The surface covered by this binder is an edge of the target formed by the strand at the very start of its chain, with a loop and the helix after it lying alongside. The target is an N-acetyltransferase domain-containing protein from the Microgenomates group, and the binder is a minibinder of 63 residues.

Target sequence: MRMINNSQIIIRPARIDEIGELQRLNQEAFVDNVKYDPDLVMDWAMSDKGREHFTKIFGSPDSQCFVADDTGVLVGYIVLSERFIDYRKSRCVEINDVGVTPAYQSKGIGSLLIQKAVEWAKEKGYQKMYVSCYFKNTRAISFYRKNGMAEIDLGLERDL
Starting binder sequence: MTNDEWFEQQRRAAEEAFDAVFAAAPDDGYELEGVLDIFRVTFEDGSVAATIVMTFRRVPKEQ

Predicted structure:
């Protein structure tokens, strides 16, 4: 089979009327991550709490959400918010979420979303960008390393 | 050059490279499958990116 696909993507700030689509994209990340963390609340993203997550982002000057828009359909997103740590020198922004819908994964869209986020963060005067991911998610780790991230901490957990 | 002209240049080069891989495929009991994904990505500042992904798979002939 021989196929050539042509797509036009716009990377832009999300709009508040897109919260429903953002919740859908967030739910896709939960579905992907449940194999790394079976303790996830799997209806959180589509719940009122999941909606409130995005409402707070739109209401905060220290937060931002960019989307990848394929002709009116959102296929990816990134959420950023200030990460305040009073014992560290640098102003830090955190990637709270980043996701690309499965059919569009591994096509460089995630990297373009991070690139847009980095440009925005620099313009806002942030000096560091932080993200955490599941230790066993080697694909996410490779993706973040390719996008300039390096390991700085490790979160550990035990059952009680 | 304009962003449209620049992007079209990238698209053409990608399609030529994709075609060349098929043209060089050996006749050796495998069929070559390929997908070329071409994304024109625009940003609000007027910049444009070309994301080009080629995926090839060698599939044994069923006979």
């Amino acid at each position: 089979m021989r196929m050539i696909n042509n797509s036009q993507i716009i990377i832009r700030p999300a709009r508040i009327d897109e919260i429903g689509e953002l919740q859908r994209l967030n739910q896709e990340a939960f579905v992907d991550n449940v194999k790394y963390d079976p303790d996830l609340v799997m209806d959180w993203a589509m719940s009122d709490k999941g909606r409130e997550h995005f409402t707070k982002i739109f209401g905060s000057p220290d937060s931002q959400c960019f989307v990848a828009d394929d002709t009116g359909v959102l296929v990816g997103y990134i959420v950023l918010s200030e990460r305040f740590i009073d014992y560290r020198k640098s102003r830090c922004v955190e990637i709270n979420d980043v996701g690309v819908t499965p059919a569009y994964q591994s096509k460089g869209i995630g990297s373009l979303l991070i690139q847009k986020a980095v440009e925005w963060a620099k313009e806002k005067g942030y000096q560091k960008m932080y993200v955490s991911c599941y230790f066993k998610n080697t694909r996410a780790i490779s993706f973040y390393r390719k996008n300039g991230m390096a390991e700085i901490d490790l979160g550990l957990e035990r059952d009680l | 050059m304009t962003n449209d002209e620049w992007f079209e240049q990238q698209r053409r080069a990608a399609e030529e490279a994709f075609d060349a891989v098929f043209a060089a495929a050996p006749d050796d009991g495998y069929e070559l499958e390929g997908v070329l994904d071409i994304f024109r990505v625009t940003f609000e500042d007027g910049s444009v990116a070309a994301t080009i992904v080629m995926t090839f798979r060698r599939v044994p002939k069923e006979q």

On the target, the strand runs from M1 to P13, the loop covers S106 to G108, and the helix contributes I109, L112, Q115, K116 and E119, with Y104 just before the loop. The binder laid its own first strand, G34 to F43, along the target's strand. The backbones of G34, L36, I38, R40 and T42 hydrogen-bonded to the target's backbone, while the side chains of F39, V41 and F43 reached toward the target's isoleucines and helix. The binder's first helix added E15, F18, D19 and F22 near the target's R2 and I4.

Every effect described here comes from an interface score given by a structure prediction model, as do the structures, and no experiment has confirmed any of it. Each design carried several replacements at once, made on the current lead, so an effect belongs to the group unless stated otherwise.

## Design 1: the first strand and V53

The replacements were V35M, D37E, F39L and V53F. The variant carrying them was predicted to bind the target worse, so the starting design remained the current lead. F39 had touched the target's S7, I9, Y104 and K107. L39 kept S7 and I9 and met Q8 and I109, but lost Y104 and K107. E37 still paired its charge with K107, and M35 and F53 each gained a contact. The loss of the aromatic ring at position 39 may have mattered most.

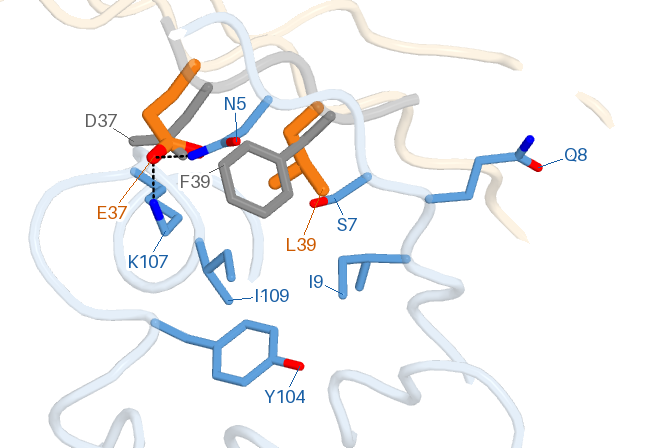
F39L and D37E on the binder, with the old side chains in gray, the new ones in orange, and the target's N5, S7, Q8, I9, Y104, K107 and I109 in blue. Dashes in these pictures mark polar contacts in a single prediction; a bond that most other predictions lack is treated as absent in the text.

## Design 2: helix, strand and V53

Next came F22Y, L36I, V41L and V53E. Annotation for the binder: together these were predicted to make it bind the target far worse, and the current lead stayed in place. Before the change, F22 lay against the target's R2, L36 against I4, V41 against I9, I11 and L112, and V53 against K107. Afterward the model gave no trustworthy placement of the binder, so there were no new contacts to compare. These are mostly modest changes in shape, and the contacts do not show which one was responsible.

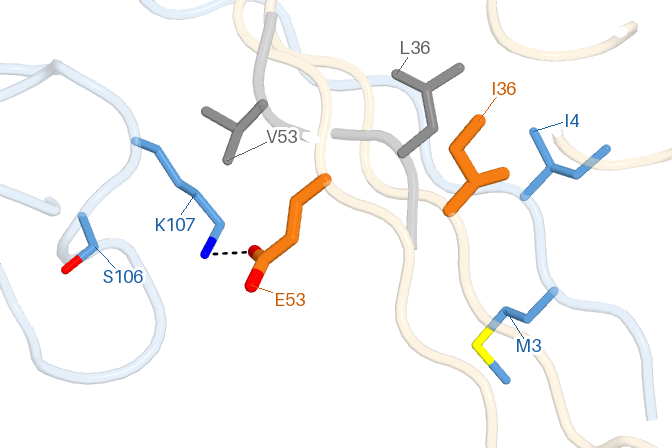
L36I and V53E on the binder, beside the target's M3, I4, S106 and K107.

## Design 3: the strand's outer end

This design combined E15D, I38L, V41I and F43L. My guess, following the model, is that the set weakened binding, and the lead was kept. I41 held the same target neighbors as V41, and L38 kept its backbone bonds to N5 and S7. F43, however, had touched I11, L112 and K116, and L43 kept only I11. D15 drew back from I4. Leucine is smaller than phenylalanine and has no ring, which probably cost some cover over the target's helix.

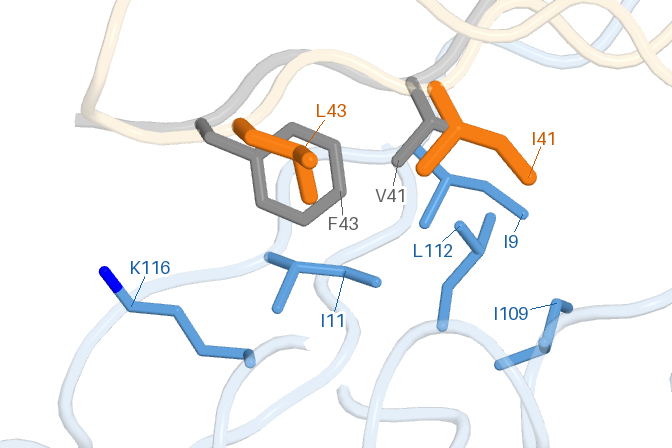
V41I and F43L on the binder, beside the target's I9, I11, I109, L112 and K116.

## Design 4: the loop and second strand

The replacements were R40K, E44D, A49W and T51N. With them applied, contact with the target was predicted to strengthen, and this design became the current lead. K40 kept the backbone bonds to S7 and I9. D44 formed a salt bridge with the target's K116 and a backbone bond to I11, while still touching R12 and P13. A49 had been only marginally near L112, whereas W49 covered L112 and Q115. N51's side chain bonded to the backbone of K107. Tryptophan's large surface likely helped, but the four were not separated.

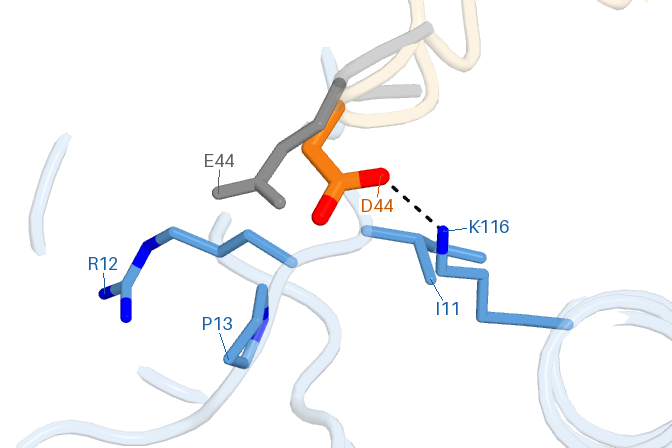
E44D on the binder, beside the target's I11, R12, P13 and K116.

## Design 5: charge at the strand's end

D19E, F39M, K40I and F43R were made on the new lead. The variant was predicted to bind the target far worse, and the lead did not change. E19 kept its salt bridge with the target's R2, and I40 kept its backbone bonds. M39 lost S7 and Y104. F43 had touched I11, L112, Q115, K116 and E119. R43 paired with E119 but brought its positive charge close to K116, also positive. That repulsion, with the loss of greasy contact, is a plausible part of the cost.

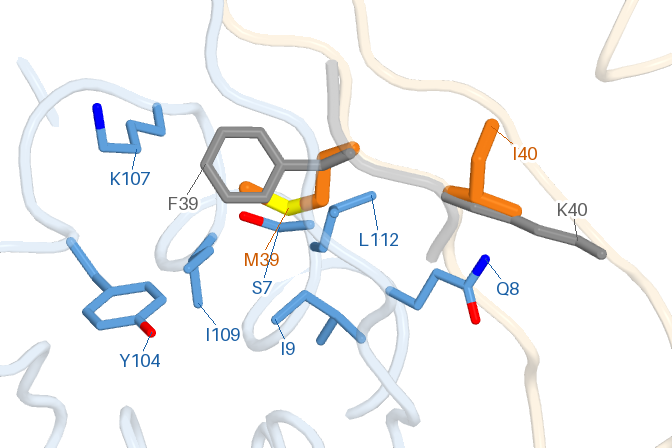
F39M and K40I on the binder, beside the target's S7, Q8, I9, Y104, K107, I109 and L112.

## Design 6: acids and T42

E15D, D19E, T42K and D44E were introduced together. Annotation for the binder: the set was predicted to make it bind the target far worse, leaving the lead as it was. K42 preserved the backbone bonds to I9 and I11, and E19 preserved the salt bridge with R2. E44 still paired with K116, but the backbone bond to I11 and the contact with R12 were gone. D15 pulled away from I4. Glutamate is longer than aspartate, and that extra length may have suited this loop less well.

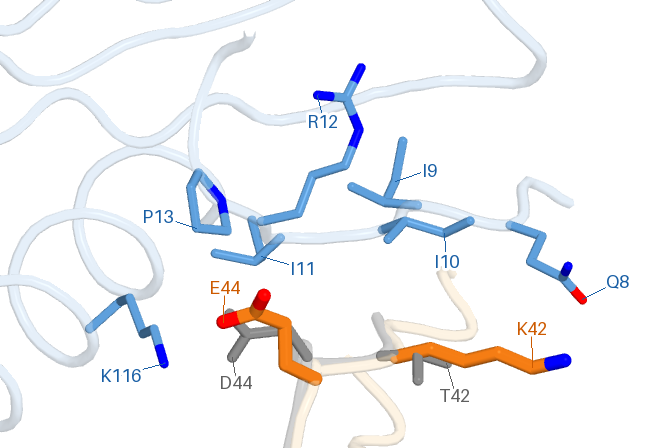
D44E and T42K on the binder, beside the target's Q8, I9, I10, I11, R12, P13 and K116.

## Design 7: strand side chains and D45

Here the replacements were L36M, F39Y, K40L and D45W. My guess, from the prediction, is that they weakened binding greatly, and the lead was retained. M36 and L40 kept their backbone bonds. W45 touched the target's K116 and E119, where D45 had been an acid near an acid. Y39 lost I109, and F18 lost R2. Tyrosine's polar hydroxyl may be less welcome near I109, yet these small losses hardly explain so large a drop.

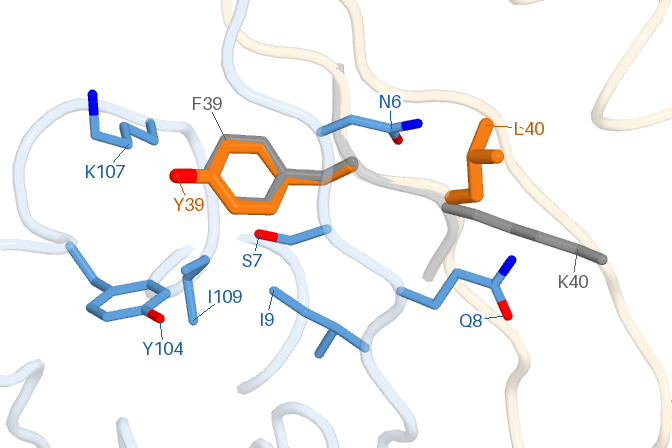
F39Y and K40L on the binder, beside the target's N6, S7, Q8, I9, Y104, K107 and I109.

## Design 8: larger and more flexible side chains

The set was E33F, I38L, V41F and F43M. With these in place, contact with the target was predicted to weaken severely, and the lead stood. F33 still touched M1, L38 added N6, and F41 added I109 to the neighbors V41 already had. M43 kept I11 and K116 but lost L112, Q115 and E119. Methionine lacks the flat ring of phenylalanine, which may account for part of the loss. The gains elsewhere show that more contacts need not mean a better prediction.

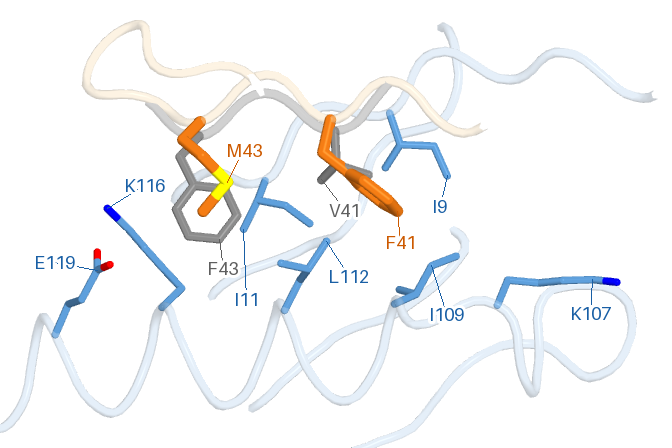
V41F and F43M on the binder, beside the target's I9, I11, K107, I109, L112, K116 and E119.

## Design 9: the helix and E33

E15Q, D19N, F22L and E33T were applied together. The variant was predicted to bind the target far worse, and the lead was unchanged. In the lead, D19 made a salt bridge with the target's R2, F22 lay against the same residue, E15 touched I4, and E33 touched M1. The new model did not place the binder reliably. Asparagine carries no charge, so D19N would remove the partner for R2's positive charge, one likely contributor among the four.

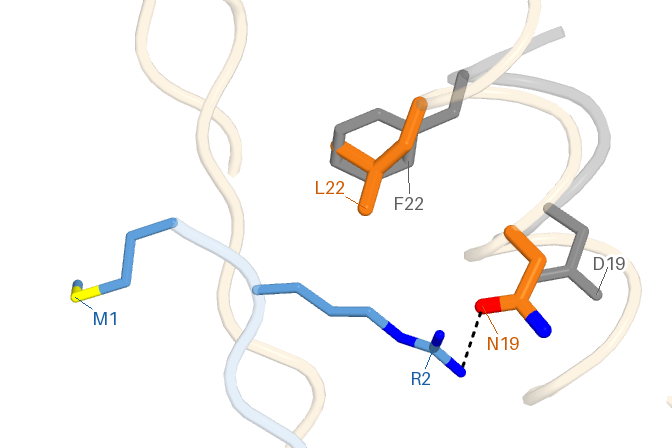
F22L and D19N on the binder, beside the target's M1 and R2.

## Design 10: a charge in the strand

This design carried L36R, I38V, T42A and D44E. Annotation for the binder: together they were predicted to make it bind the target far worse, and the lead was kept. L36 had rested on the target's I4, with its backbone bonded to M3 and N5, and I38 and T42 made similar backbone bonds farther along. None of this could be traced in the new model, which lacked a dependable interface. Arginine's charge is a poor match for greasy I4, a probable though unisolated problem.

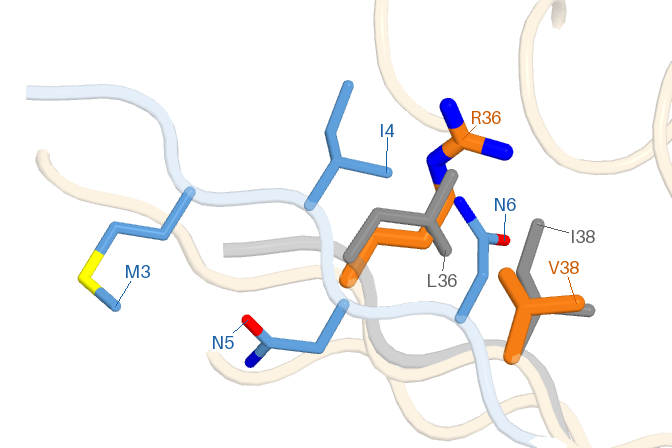
L36R and I38V on the binder, beside the target's M3, I4, N5 and N6.

## Design 11: bulk along the strand

The replacements were D19Y, E33Y, G34F and T42V. My guess, in line with the model, is that they weakened binding by a wide margin, so the lead carried on. G34 had bonded through its backbone to the target's M1 and M3, T42 to I9 and I11, and D19 had paired with R2. The binder's new position was too uncertain to read. Glycine has no side chain, so the bulky ring of phenylalanine may have crowded the strand pairing.

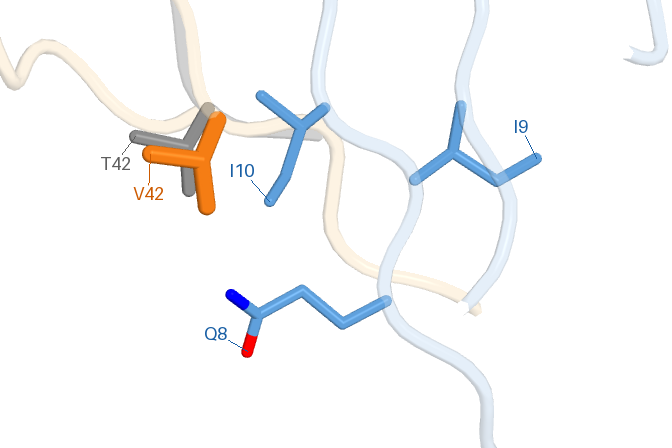
T42V on the binder, beside the target's Q8, I9 and I10.

## Design 12: L36, the loop and W49

L36W, V41I, D44F and W49K formed the next set. When they were applied, contact with the target was predicted to weaken markedly, and the lead remained. D44 had paired with the target's K116 and touched R12 and P13, and W49 had covered L112 and Q115. The prediction offered no clear interface to set against these. Phenylalanine has no negative charge to offer K116, which may be one reason, but the other replacements could also have contributed.

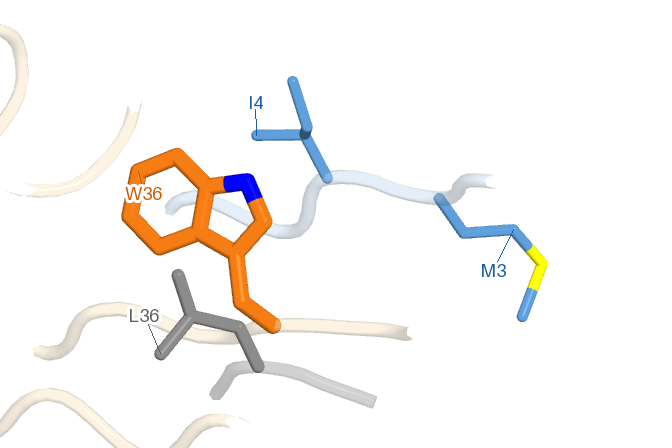
L36W on the binder, beside the target's M3 and I4.

## Design 13: the middle of the strand

E33Y, K40V, V41K and T42V were combined. The variant was predicted to bind the target far worse, and the lead held. V41 had sat among the target's I9, I11 and L112, all greasy, while K40 and T42 on either side bonded through their backbones. The model could not settle where the binder belonged. Lysine's positive charge would gain nothing from those greasy neighbors, so V41K is a reasonable suspect, though not a proven one.

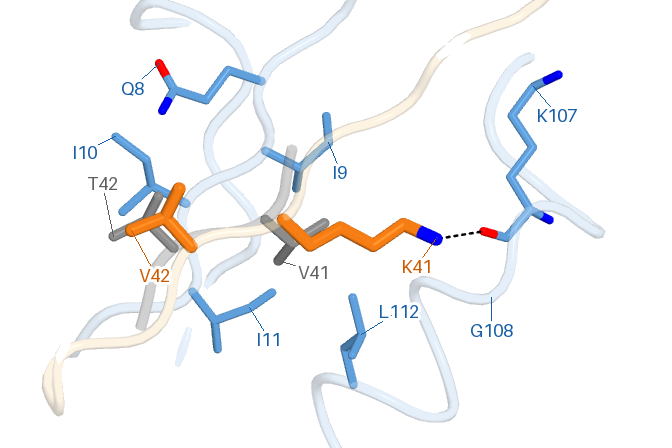
V41K and T42V on the binder, beside the target's Q8, I9, I10, I11, K107, G108 and L112.

## Design 14: the second strand revisited

The set was E33K, V35T, W49A and N51T. Annotation for the binder: these were predicted to make it bind the target worse, and the lead was not replaced. A49 kept L112 but lost Q115. T51 still bonded to the backbone of K107, though it traded L112 for the side of K107. K33 moved off M1, and D37 lost some of its contact with K107. Alanine is far smaller than tryptophan, so lost cover over the target's helix probably contributed.

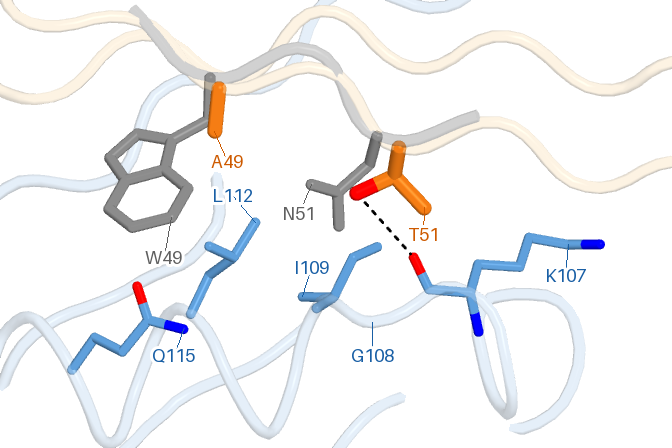
N51T and W49A on the binder, beside the target's K107, G108, I109, L112 and Q115.

## Design 15: helix, strand end and loop

F18I, V41M, F43P and D44E were made together. My guess, guided by the prediction, is that they weakened binding heavily, and the lead stayed. F18 had touched the target's R2 and I4, and F43 had spread over I11, L112, Q115, K116 and E119. The modelled complex was too unclear to show what replaced them. Proline is smaller than phenylalanine and not aromatic, so it likely could not cover the same area.

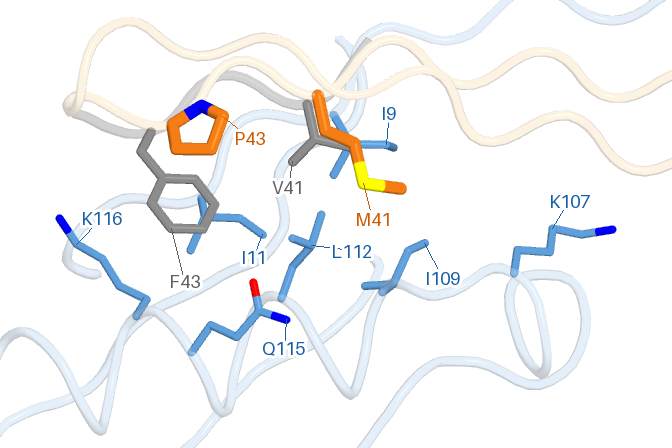
V41M and F43P on the binder, beside the target's I9, I11, K107, I109, L112, Q115 and K116.

## Design 16: aromatics in the strand

This design had I38H, F39W, K40W and D44V. With all four applied, contact with the target was predicted to weaken profoundly, and the lead was left alone. F39 had touched S7, I9, Y104, K107 and I109, I38 and K40 had bonded through their backbones, and D44 had paired with K116. No reliable interface emerged to compare. Valine cannot supply D44's negative charge, which may be part of the cause, but the two added tryptophans are equally open to suspicion.

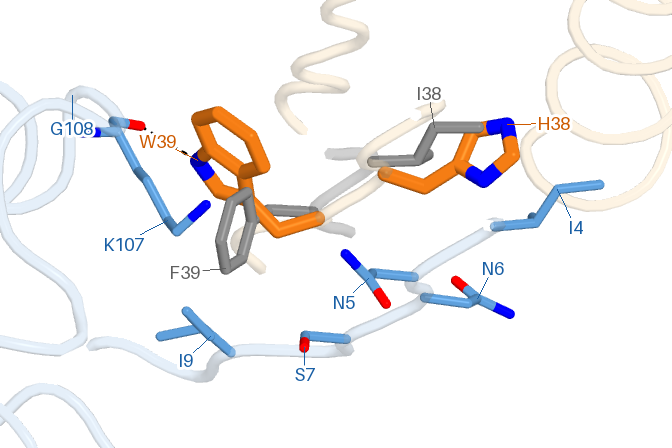
F39W and I38H on the binder, beside the target's I4, N5, N6, S7, I9, K107 and G108.

## Design 17: charge on both strands

E33K, D37E, S47E and R57E were introduced. The variant was predicted to bind the target better, and it became the current lead. E37 gave up D37's hydrogen bond to N5 but kept its salt bridge with the target's K107. S47 had made no lasting contact, whereas E47 hydrogen-bonded to Q115, despite sitting near the like-charged E119. K33 drew back from M1, and position 57 touched nothing before or after. Glutamate's longer, polar side chain at 47 may have helped, but the contacts do not divide the credit.

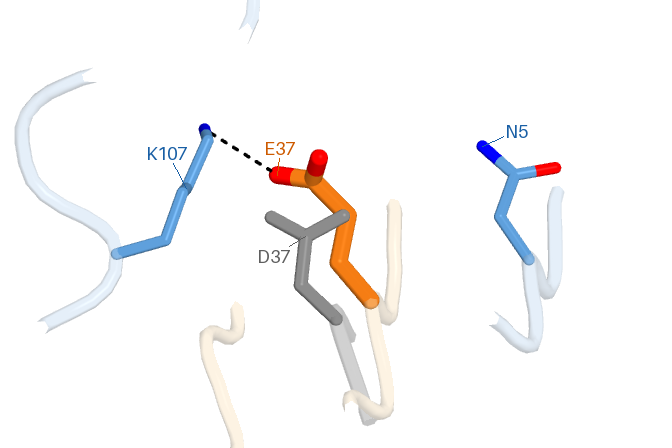
D37E on the binder, beside the target's N5 and K107.

## Design 18: the helix's aromatic face

F18Q, D19Y, F22W and F43N were applied to this lead. Annotation for the binder: they were predicted to make it bind the target far worse, and the lead did not move. F18 had touched R2 and I4, F22 had lain against R2, and D19 had paired with R2, while F43 covered I11, L112, Q115 and K116. The new model left the binder's placement unresolved. Tyrosine has no negative charge to pair with R2, which may have been one loss among several.

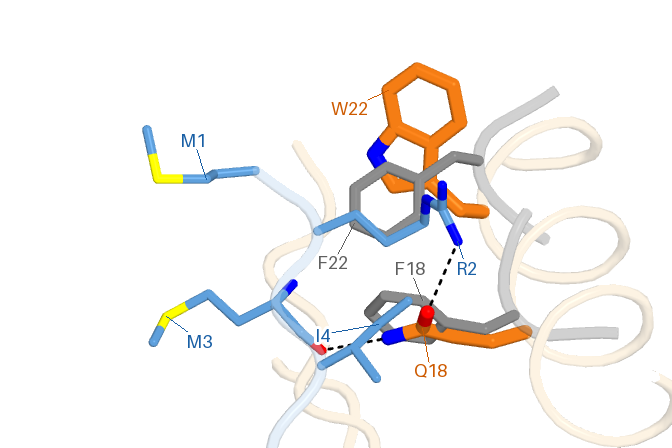
F18Q and F22W on the binder, beside the target's M1, R2, M3 and I4.

## Design 19: a gap in the strand

The replacements were R11E, D19E, V41G and E47D. My guess, as the model has it, is that they weakened binding substantially, and the lead was kept. V41 had filled the space by I9, I11 and L112, and G41 only grazed Q8 and I9. D47 lost the bond to Q115, and W49 lost Q115 as well. E19 still paired with R2. Glycine has no side chain to cover greasy residues, a likely share of the damage.

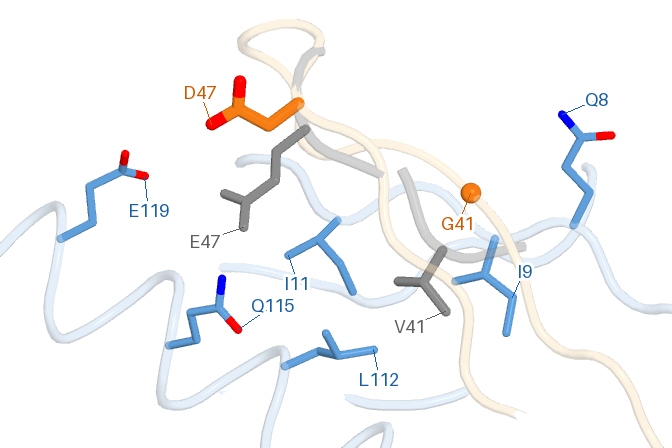
V41G and E47D on the binder, beside the target's Q8, I9, I11, L112, Q115 and E119.

## The resulting binder

The design with E33K, D37E, S47E and R57E, built on R40K, E44D, A49W and T51N, finished as the overall best. It was predicted to bind far better than the starting design.

Final binder sequence: MTNDEWFEQQRRAAEEAFDAVFAAAPDDGYELKGVLEIFKVTFDDGEVWANIVMTFERVPKEQ

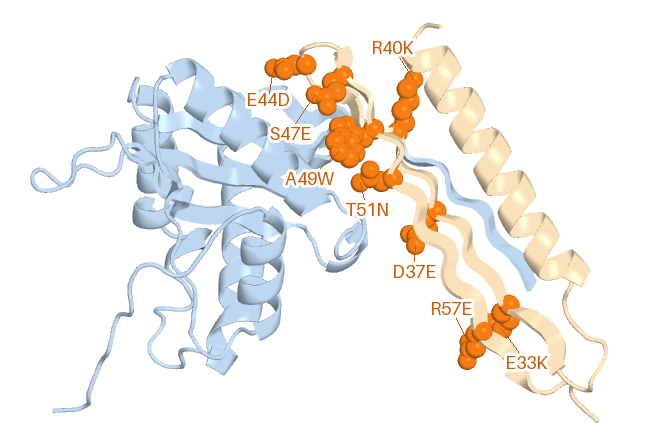
The whole final complex, with the target in pale blue, the binder in pale orange, and the side chains that differ from the start as orange spheres.

## What this target wants from a binder

The predictions favor a binder strand that pairs, backbone to backbone, with the target's first strand. Binder positions 34, 36, 38, 40 and 42 carry that pairing. Of the replacements there, only R40K appeared in an improved design, and keeping the backbone bonds did not by itself protect a design.

Between them, the predictions favor phenylalanine at 39 and 43 and valine at 41, against the target's isoleucines and L112. No replacement at these three positions appeared in an improved design, whether smaller, larger, polar or charged, though none was tested alone.

Charge should answer charge. An acid at 37 suits K107, aspartate at 44 suits K116, and D19 suits R2. Aspartate fared better than glutamate at 44, always in company with other changes. On the helix, F18 and F22 are best left aromatic. On the second strand, tryptophan at 49, asparagine at 51 and glutamate at 47 came with the gains, and their reversal or shortening came with losses.

The predictions advise against charge beside the greasy patch, a positive charge near K116, bulk at G34, and small residues at 41 or 49. They leave open what each replacement is worth alone, and whether D45, an acid near the target's E119, could be improved.